Client: The target is lipoprotein-releasing system ATP-binding protein LolD 1, from Rhodopseudomonas palustris.

Target sequence: MADVLKLDGIRKSYNVGTPVETEVLHGIDLTMQRGDFLALMGPSGSGKSTLLNIIGLLDRPTGGRLLINGEDTGQLSDSALTHLRGHAIGFVFQYHYLISAFTARENVMMPMLVDRGRPDAAMEKRADELLDRVGLSRWRNNSATNMSGGQQQRVAVARALAMDPDLVLADEPTGNLDTKSANDVFELMRQINRERGTTFLLVTHNDDLAERCDRIVRVVDGKIAG

Starting minibinder: MLTEEQLREIYAFFAKLSGKPEDFLNSKSLEDFEELLDEEELERLDDLVEWAEEIVERRQEEEEEEQ

The two are predicted to dock like this:
Amino acid sequence: MADVLKLDGIRKSYNVGTPVETEVLHGIDLTMQRGDFLALMGPSGSGKSTLLNIIGLLDRPTGGRLLINGEDTGQLSDSALTHLRGHAIGFVFQYHYLISAFTARENVMMPMLVDRGRPDAAMEKRADELLDRVGLSRWRNNSATNMSGGQQQRVAVARALAMDPDLVLADEPTGNLDTKSANDVFELMRQINRERGTTFLLVTHNDDLAERCDRIVRVVDGKIAG
Amino acid sequence: MLTEEQLREIYAFFAKLSGKPEDFLNSKSLEDFEELLDEEELERLDDLVEWAEEIVERRQEEEEEEQ
């Protein structure tokens, strides 16, 4: 069975070919299998954000290989890469980025609309199923402004699942929440992982949450540390 | 009709999803942000904005019919 994510010697440099050329990632090796729930940690300036952008297919490496489900992303055109990103990668951000004019359902539908251009009944049904999965069936028609911060983040989790991704990248997904809400959202993601086999890469500085993941990967000075 | 705040929310989400500098929107016009986008990205952003406008219009019509 192919790895969901494989980084093979990933390097990233900025300002290539100039006097200020700087390498930020110095050969990253990382493998994730379907169903993994992995914590990624590292101090400010470690290259962690650069690594997340590469894994999220938002930026290209300057060296090495990045494979999603065994497919070498370096072989893809920009258009094919954009398509792969929309289908293979779900995103949960620290701030929820919900559209205040939209209901919870409409927010969950956004990635499907970006992919397909026009809403339809299948998208609405999918959004309702996902909202049920995150415990928000009764709030599907609530506007984002009529929901708690924890509920808003649960909507963001549902939205990340809209395209049935192979990997969910969660960047400090509980960082703006109080302790109780943070634990509730973390447990939601963990429940989805256990019950549906969804693969998660969780970026956090919270040691307690990281220790509850399957494993911890640490990035220091552009390298995986021990 | 979308307010400027609503439109900036949509652009901020799109920026975040597309890996564009989100803080660009705090100091630059929406038109300046659009110059960062290729044709496909601009099309998708336009689709999202159009859908949002349809939602707001539909909701206003429903409120008027209930009165």

Consultant: The structures and binding changes are all computational predictions, not measurements.

Client: The binder's Ile10 rests against target Ile99. What's the verdict on I10M?

Consultant: Unfavourable, with weaker predicted binding. Methionine still meets target Ile99, but a flexible chain may fit there less snugly than branched isoleucine. The starting design remains the baseline.

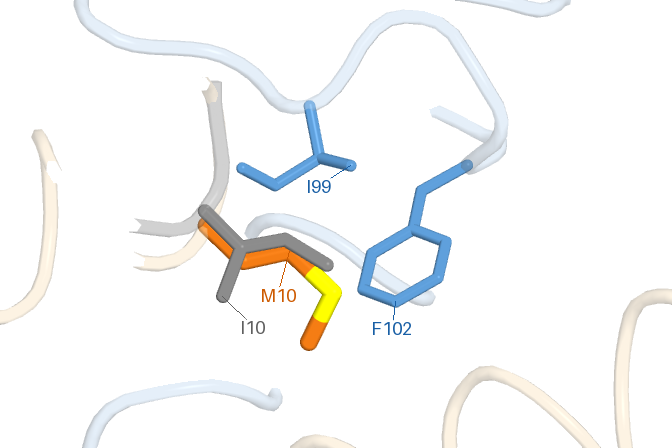
I10M near target Ile99 and Phe102, with the old side chain gray, the new one orange and target residues blue. These views use one predicted model apiece and draw its polar contacts as dashes; some don't hold up in repeat predictions, and the text doesn't count them.

Client: Binder Ser18 only grazes target Leu58. Could you help me understand how S18M affects recognition?

Consultant: Predicted recognition improves. Methionine reaches target Thr82, and its backbone hydrogen-bonds to target Arg85. The longer side chain probably anchors the end of the first helix. This mutant becomes the baseline.

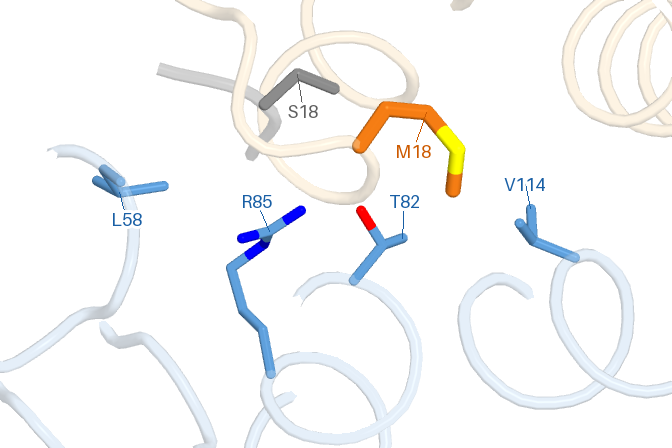
S18M with target Leu58, Thr82 and Arg85.

Client: Binder Trp51 lies against target Phe102, Glu106, Met109, Leu113 and Pro119. Sort W51Y into a bin: stronger binder, weaker binder or no change.

Consultant: Weaker binder, as modelled. Tyrosine loses target Glu106 and Met109, suggesting that its smaller ring cannot span this patch.

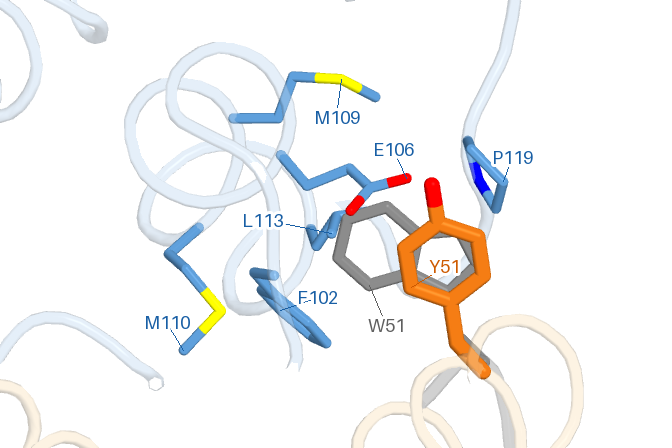
W51Y with target Phe102, Glu106, Met109 and Leu113.

Client: Binder Glu9 hydrogen-bonds to target Ser100, binder Leu48 touches target Met110 and Leu113, and binder Ile55 meets target Phe102 and Glu106. Would I regret ordering E9M/L48M/I55V?

Consultant: Probably; predicted binding gets much worse. Of the target's residues, the new Met9 touches Ile99, Met48 keeps only Met110, and Val55 only Glu106. The lost hydrogen bonds are a plausible cause, though this mutant doesn't separate the swaps.

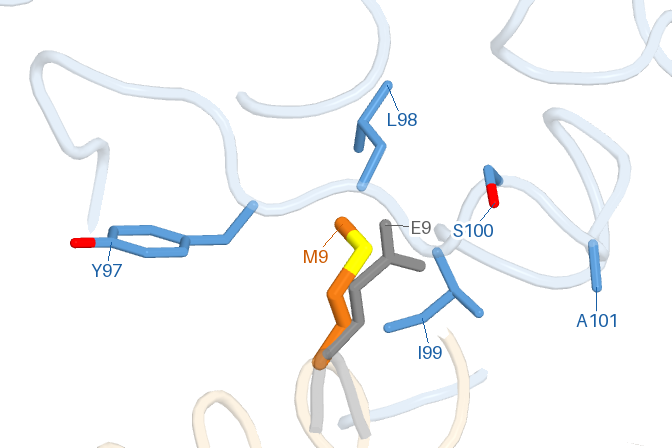
E9M with target Ile99 and Ser100.

Client: E9L changes only that glutamate, which bonds to both the backbone and side chain of target Ser100. Is it predicted to bind more strongly?

Consultant: No, it's predicted to bind far more weakly. Leucine merely brushes the target loop around Tyr97 and Ile99. Its side chain cannot hydrogen-bond, which points to the glutamate as a polar anchor.

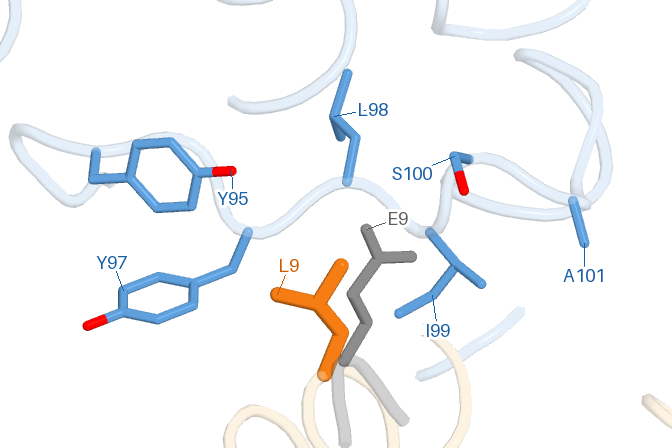
E9L with target Tyr97, Ile99 and Ser100.

Client: Binder Phe13 contacts target Met110 and Arg159, and binder Lys16 target Phe93 and Tyr97. Binder Arg59 bonds to the target's Ala101 backbone and Glu106. What's the verdict on F13D/K16D/R59V?

Consultant: Very unfavourable, with far weaker predicted binding. Binder Asp13 forms a salt bridge with target Arg159, and the new Asp16 backbone bonds to target Arg85, while the valine has no lasting contact. Placing acids beside hydrophobic surface may cost more than the bridge repays.

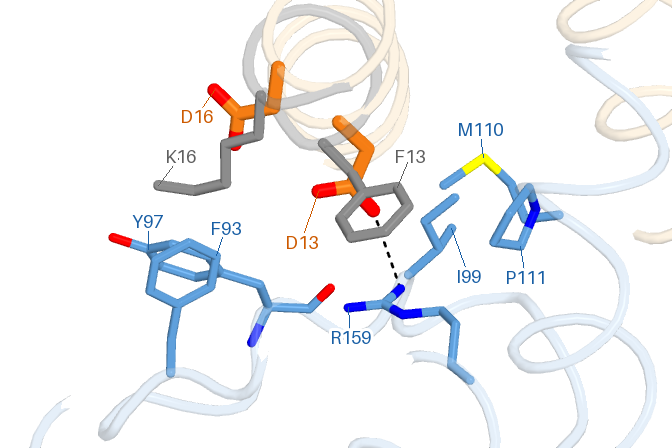
F13D/K16D with target Phe93, Tyr97, Met110 and Arg159.

Client: Binder Asp47 skims target Leu113 and Gly117. How does D47H affect recognition?

Consultant: Recognition is expected to suffer slightly. Histidine settles against target Gly117, while binder Leu48 loses target Leu113. The contacts offer no clear cause.

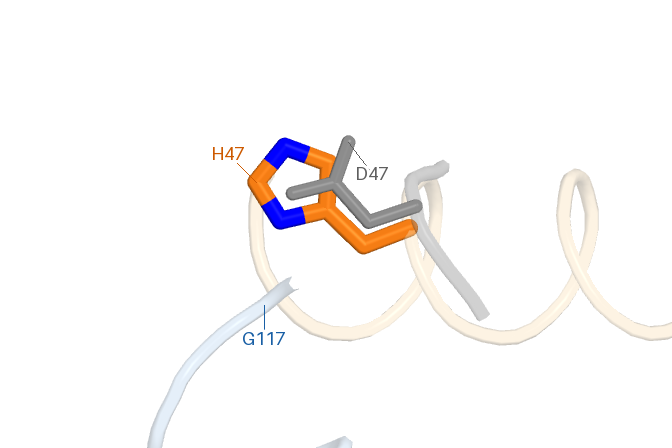
D47H beside target Gly117.

Client: Binder Ala52 sits against target Phe102. Is A52Y stronger, weaker or unchanged?

Consultant: Much weaker, by prediction. Tyrosine adds target Glu106, Met110 and Leu113, even bonding to the Glu106 backbone, but binder Trp51 and Ile55 both lose target Phe102. The large ring probably crowds out its neighbours.

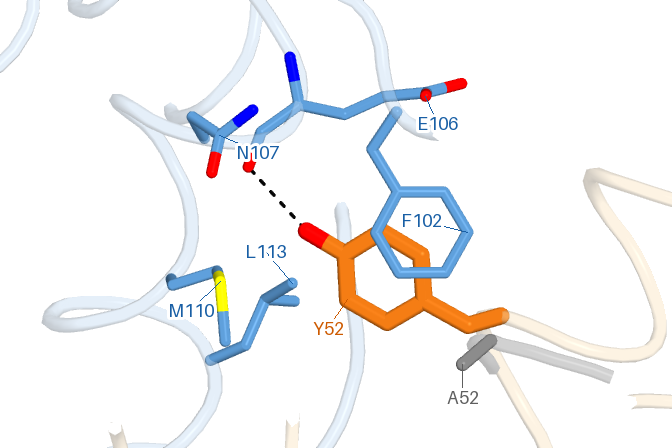
A52Y with target Phe102, Glu106, Met110 and Leu113.

Client: Binder Gln6 touches target Ala101. Is Q6T something I'd regret ordering?

Consultant: Not really; predicted binding is about the same. Threonine scarcely reaches target Ile99 and Ala101, so the glutamine's contact seems to contribute little. The baseline keeps Gln6.

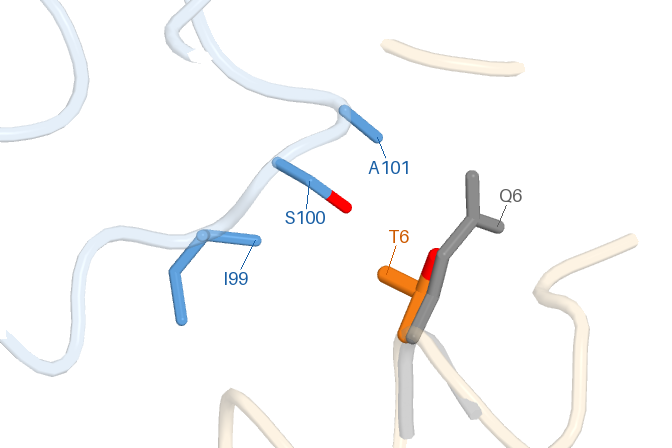
Q6T with target Ile99 and Ala101.

Client: Binder Phe13 lies against target Met110 and Arg159. Is F13W predicted to bind more strongly?

Consultant: No, the prediction is comparable, so phenylalanine stays. Tryptophan adds target Pro111 and Val114, but binder Leu48 loses target Met110, perhaps cancelling the gain.

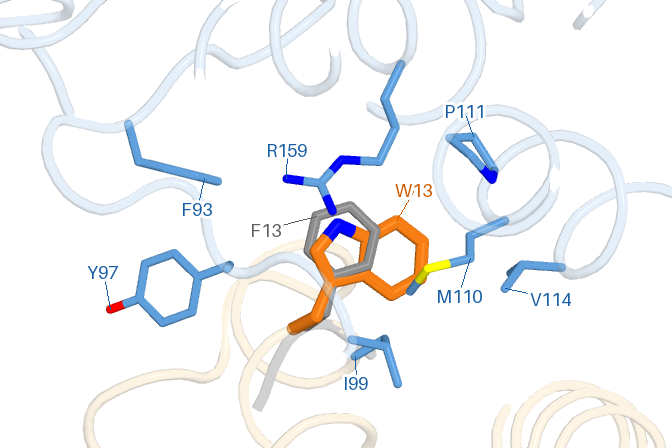
F13W with target Met110, Pro111, Val114 and Arg159.

Client: Binder Glu9 holds target Ser100, binder Met18 meets target Thr82 and Arg85, and binder Ile55 touches target Phe102 and Glu106. What's the verdict on E9L/M18W/I55R?

Consultant: Unfavourable, with much weaker computed binding. The tryptophan hydrogen-bonds to target Thr82, and the arginine pairs with target Glu106 but approaches the target's similarly charged Arg105. The leucine meets target Tyr97 and Ile99 without bonding to Ser100. E9L alone causes a large drop, so it could be enough to explain this one.

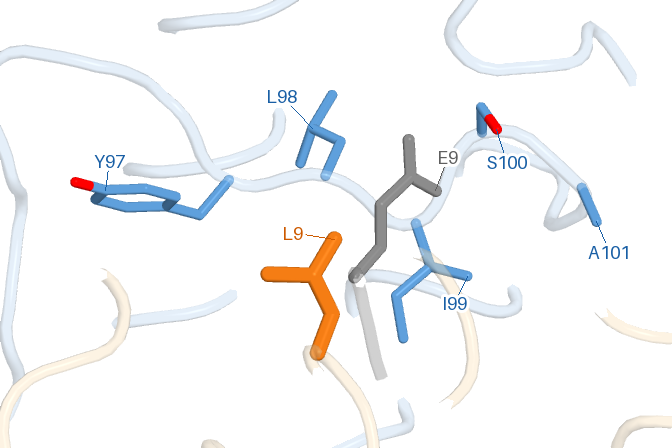
E9L with target Tyr97, Ile99 and Ser100.

Client: Back at binder Gln6, next to target Ala101, what does Q6H do to recognition?

Consultant: Modelled recognition looks essentially the same. Histidine keeps that contact and seems an even trade, so the baseline stands.

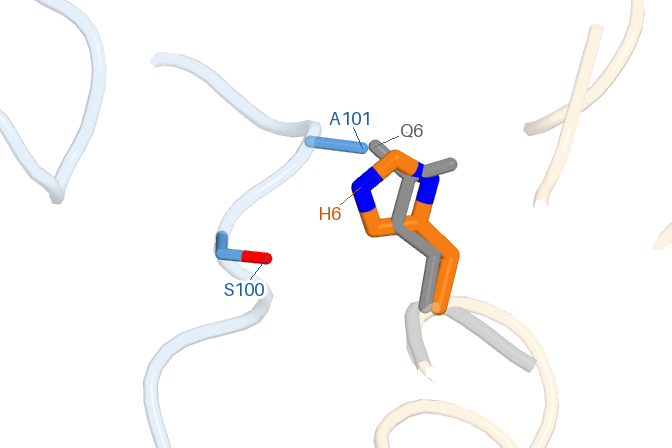
Q6H with target Ser100 and Ala101.

Client: Binder Arg59 hydrogen-bonds to the target's Ala101 backbone and forms a salt bridge with its Glu106. Which bin does R59S go in?

Consultant: No real change in predicted binding, and the swap isn't kept. Serine makes no lasting contact, so those bonds look dispensable, possibly because water competes for them.

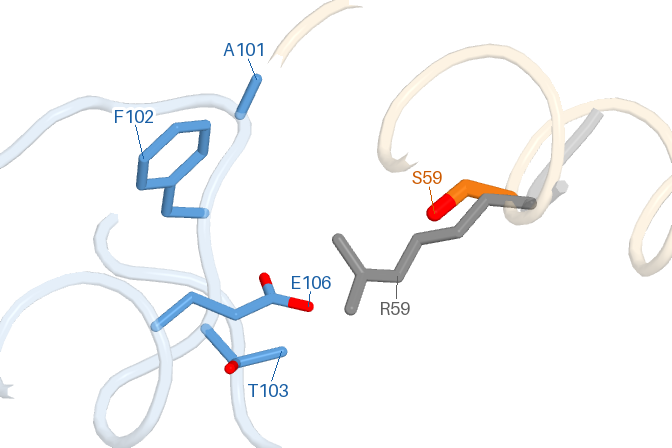
R59S with target Ala101 and Glu106.

Client: Would I regret ordering Q6Y, again replacing the glutamine against target Ala101?

Consultant: Probably; binding is expected to worsen. Tyrosine still touches that alanine. Binder Arg58 loses its salt bridge to target Glu106, but it also does in neutral mutants, so the contacts leave this unexplained.

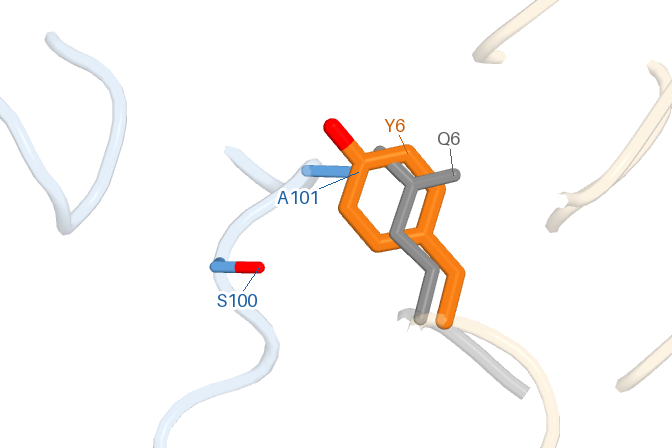
Q6Y with target Ser100 and Ala101.

Client: In the baseline, binder Arg44 just brushes target Val114. Is R44K predicted to bind more strongly?

Consultant: Yes, the prediction is slightly stronger. Lysine rests on target Val114 and hydrogen-bonds to the backbone there and at Asp115. Its compact amine may suit those carbonyls better. The baseline is now S18M/R44K.

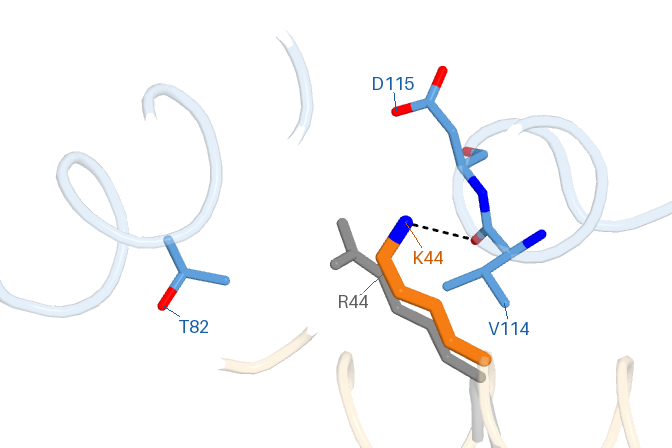
R44K with target Val114 and Asp115.

Client: Binder Phe14 also leans on target Val114. What's the verdict on F14I?

Consultant: Unfavourable, with weaker modelled binding. Isoleucine hardly reaches the valine, and binder Met18 loses target Thr82 and Arg85. The ring may help keep this end of the helix seated.

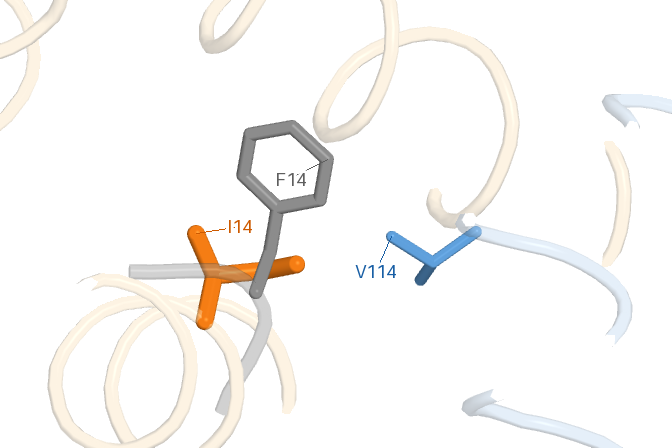
F14I beside target Val114.

Client: Binder Glu5 has no stable contact, binder Leu17 touches target Val114, and binder Asp47 now meets target Gly117. How does E5Q/L17Q/D47F affect recognition?

Consultant: Predicted recognition suffers. The phenylalanine spreads over target Leu113, Gly117, Arg118 and Pro119, binder Gln5 grazes target Ser100, and the binder's Gln17 backbone bonds to target Arg85. However, binder Phe14 and Met18 lose their contacts, which may outweigh those gains. No single swap can be blamed.

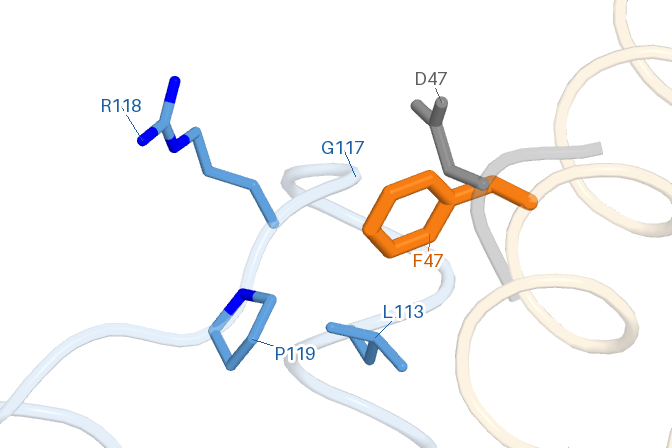
D47F with target Leu113, Gly117, Arg118 and Pro119.

Client: Binder Glu9 bonds to target Ser100, while binder Trp51 and Ile55 cover the patch around target Phe102 and Glu106. Is E9I/W51Y/I55K stronger, weaker or unchanged?

Consultant: Far weaker, as computed. The lysine forms a salt bridge with target Glu106, but the isoleucine trades target Ser100 for Ile99, and the tyrosine loses target Met109. Those losses echo the single swaps at binder positions 9 and 51, so both probably contribute.

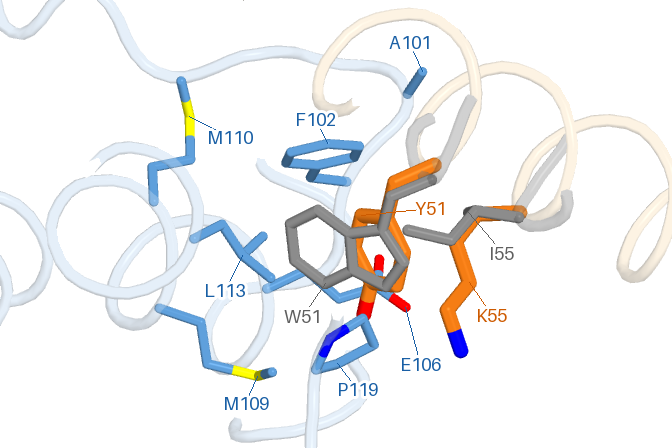
W51Y/I55K with target Phe102, Glu106 and Met109.

Client: Binder Lys16 lies along target Phe93 and Tyr97, binder Leu17 against target Val114, and binder Ile55 against target Phe102 and Glu106. Is K16I/L17Q/I55V predicted to bind more strongly?

Consultant: Yes, slightly more strongly in the model, so it becomes the baseline. The isoleucine keeps target Phe93, the valine keeps target Phe102, and the glutamine keeps target Val114 while its backbone bonds to target Arg85. Binder Pro21 gains target Leu58, though binder Lys44 loses target Val114. The first helix may sit a little better, but the credit belongs to the combination, since L17Q and I55V also occur in losing mutants.

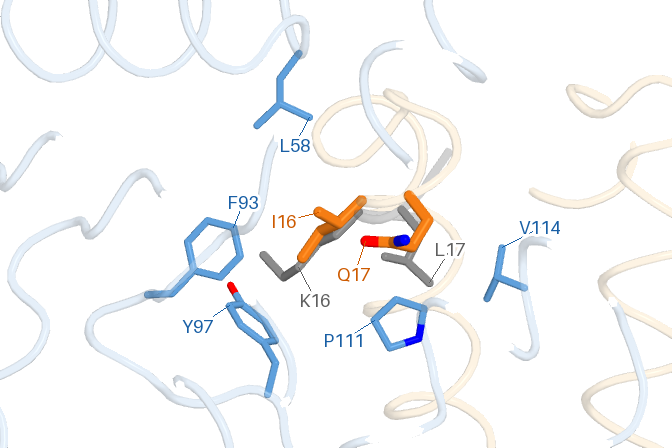
K16I/L17Q with target Phe93, Tyr97 and Val114.

Client: Which design comes out best overall?

Consultant: The one carrying K16I/L17Q/S18M/R44K/I55V. It is predicted to bind far better than the start, with a confidently modelled interface.

Its sequence: MLTEEQLREIYAFFAIQMGKPEDFLNSKSLEDFEELLDEEELEKLDDLVEWAEEVVERRQEEEEEEQ

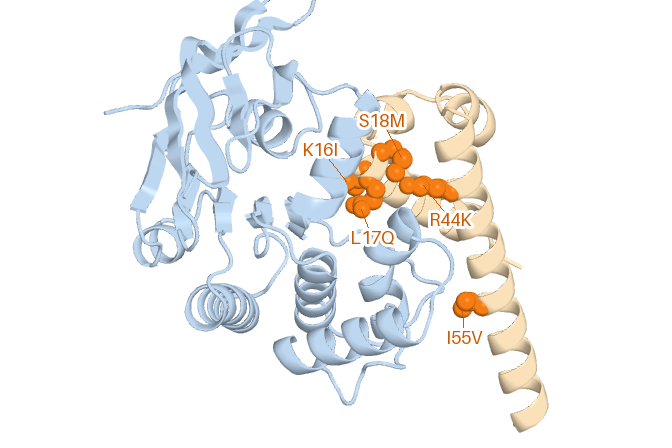
The final complex, with the target pale blue, the binder pale orange and side chains that differ from the start as orange spheres.

Client: So what does this target want from a binder?

Consultant: On the binder's first helix, the predictions favour glutamate at 9 to hydrogen-bond with target Ser100, an aromatic ring at 13 against target Met110 and Arg159, phenylalanine at 14 against target Val114, and methionine at 18 to reach target Thr82.

On its fourth helix, they favour tryptophan at 51 across the largely hydrophobic patch around target Phe102, with a small alanine beside it at 52. Lysine at 44 helps slightly, although its contacts don't persist in the final design. Binder Ile16, Gln17 and Val55 help slightly as a set. Binder position 59 tolerates serine, and position 6 tolerates threonine or histidine but not tyrosine.

The predictions argue against hydrophobic replacements for binder Glu9, smaller side chains at 14 or 51, bulk at 52 and, less certainly, acids at 13 and 16 together. Extra contacts tend not to pay when they displace the ones that anchor the binder.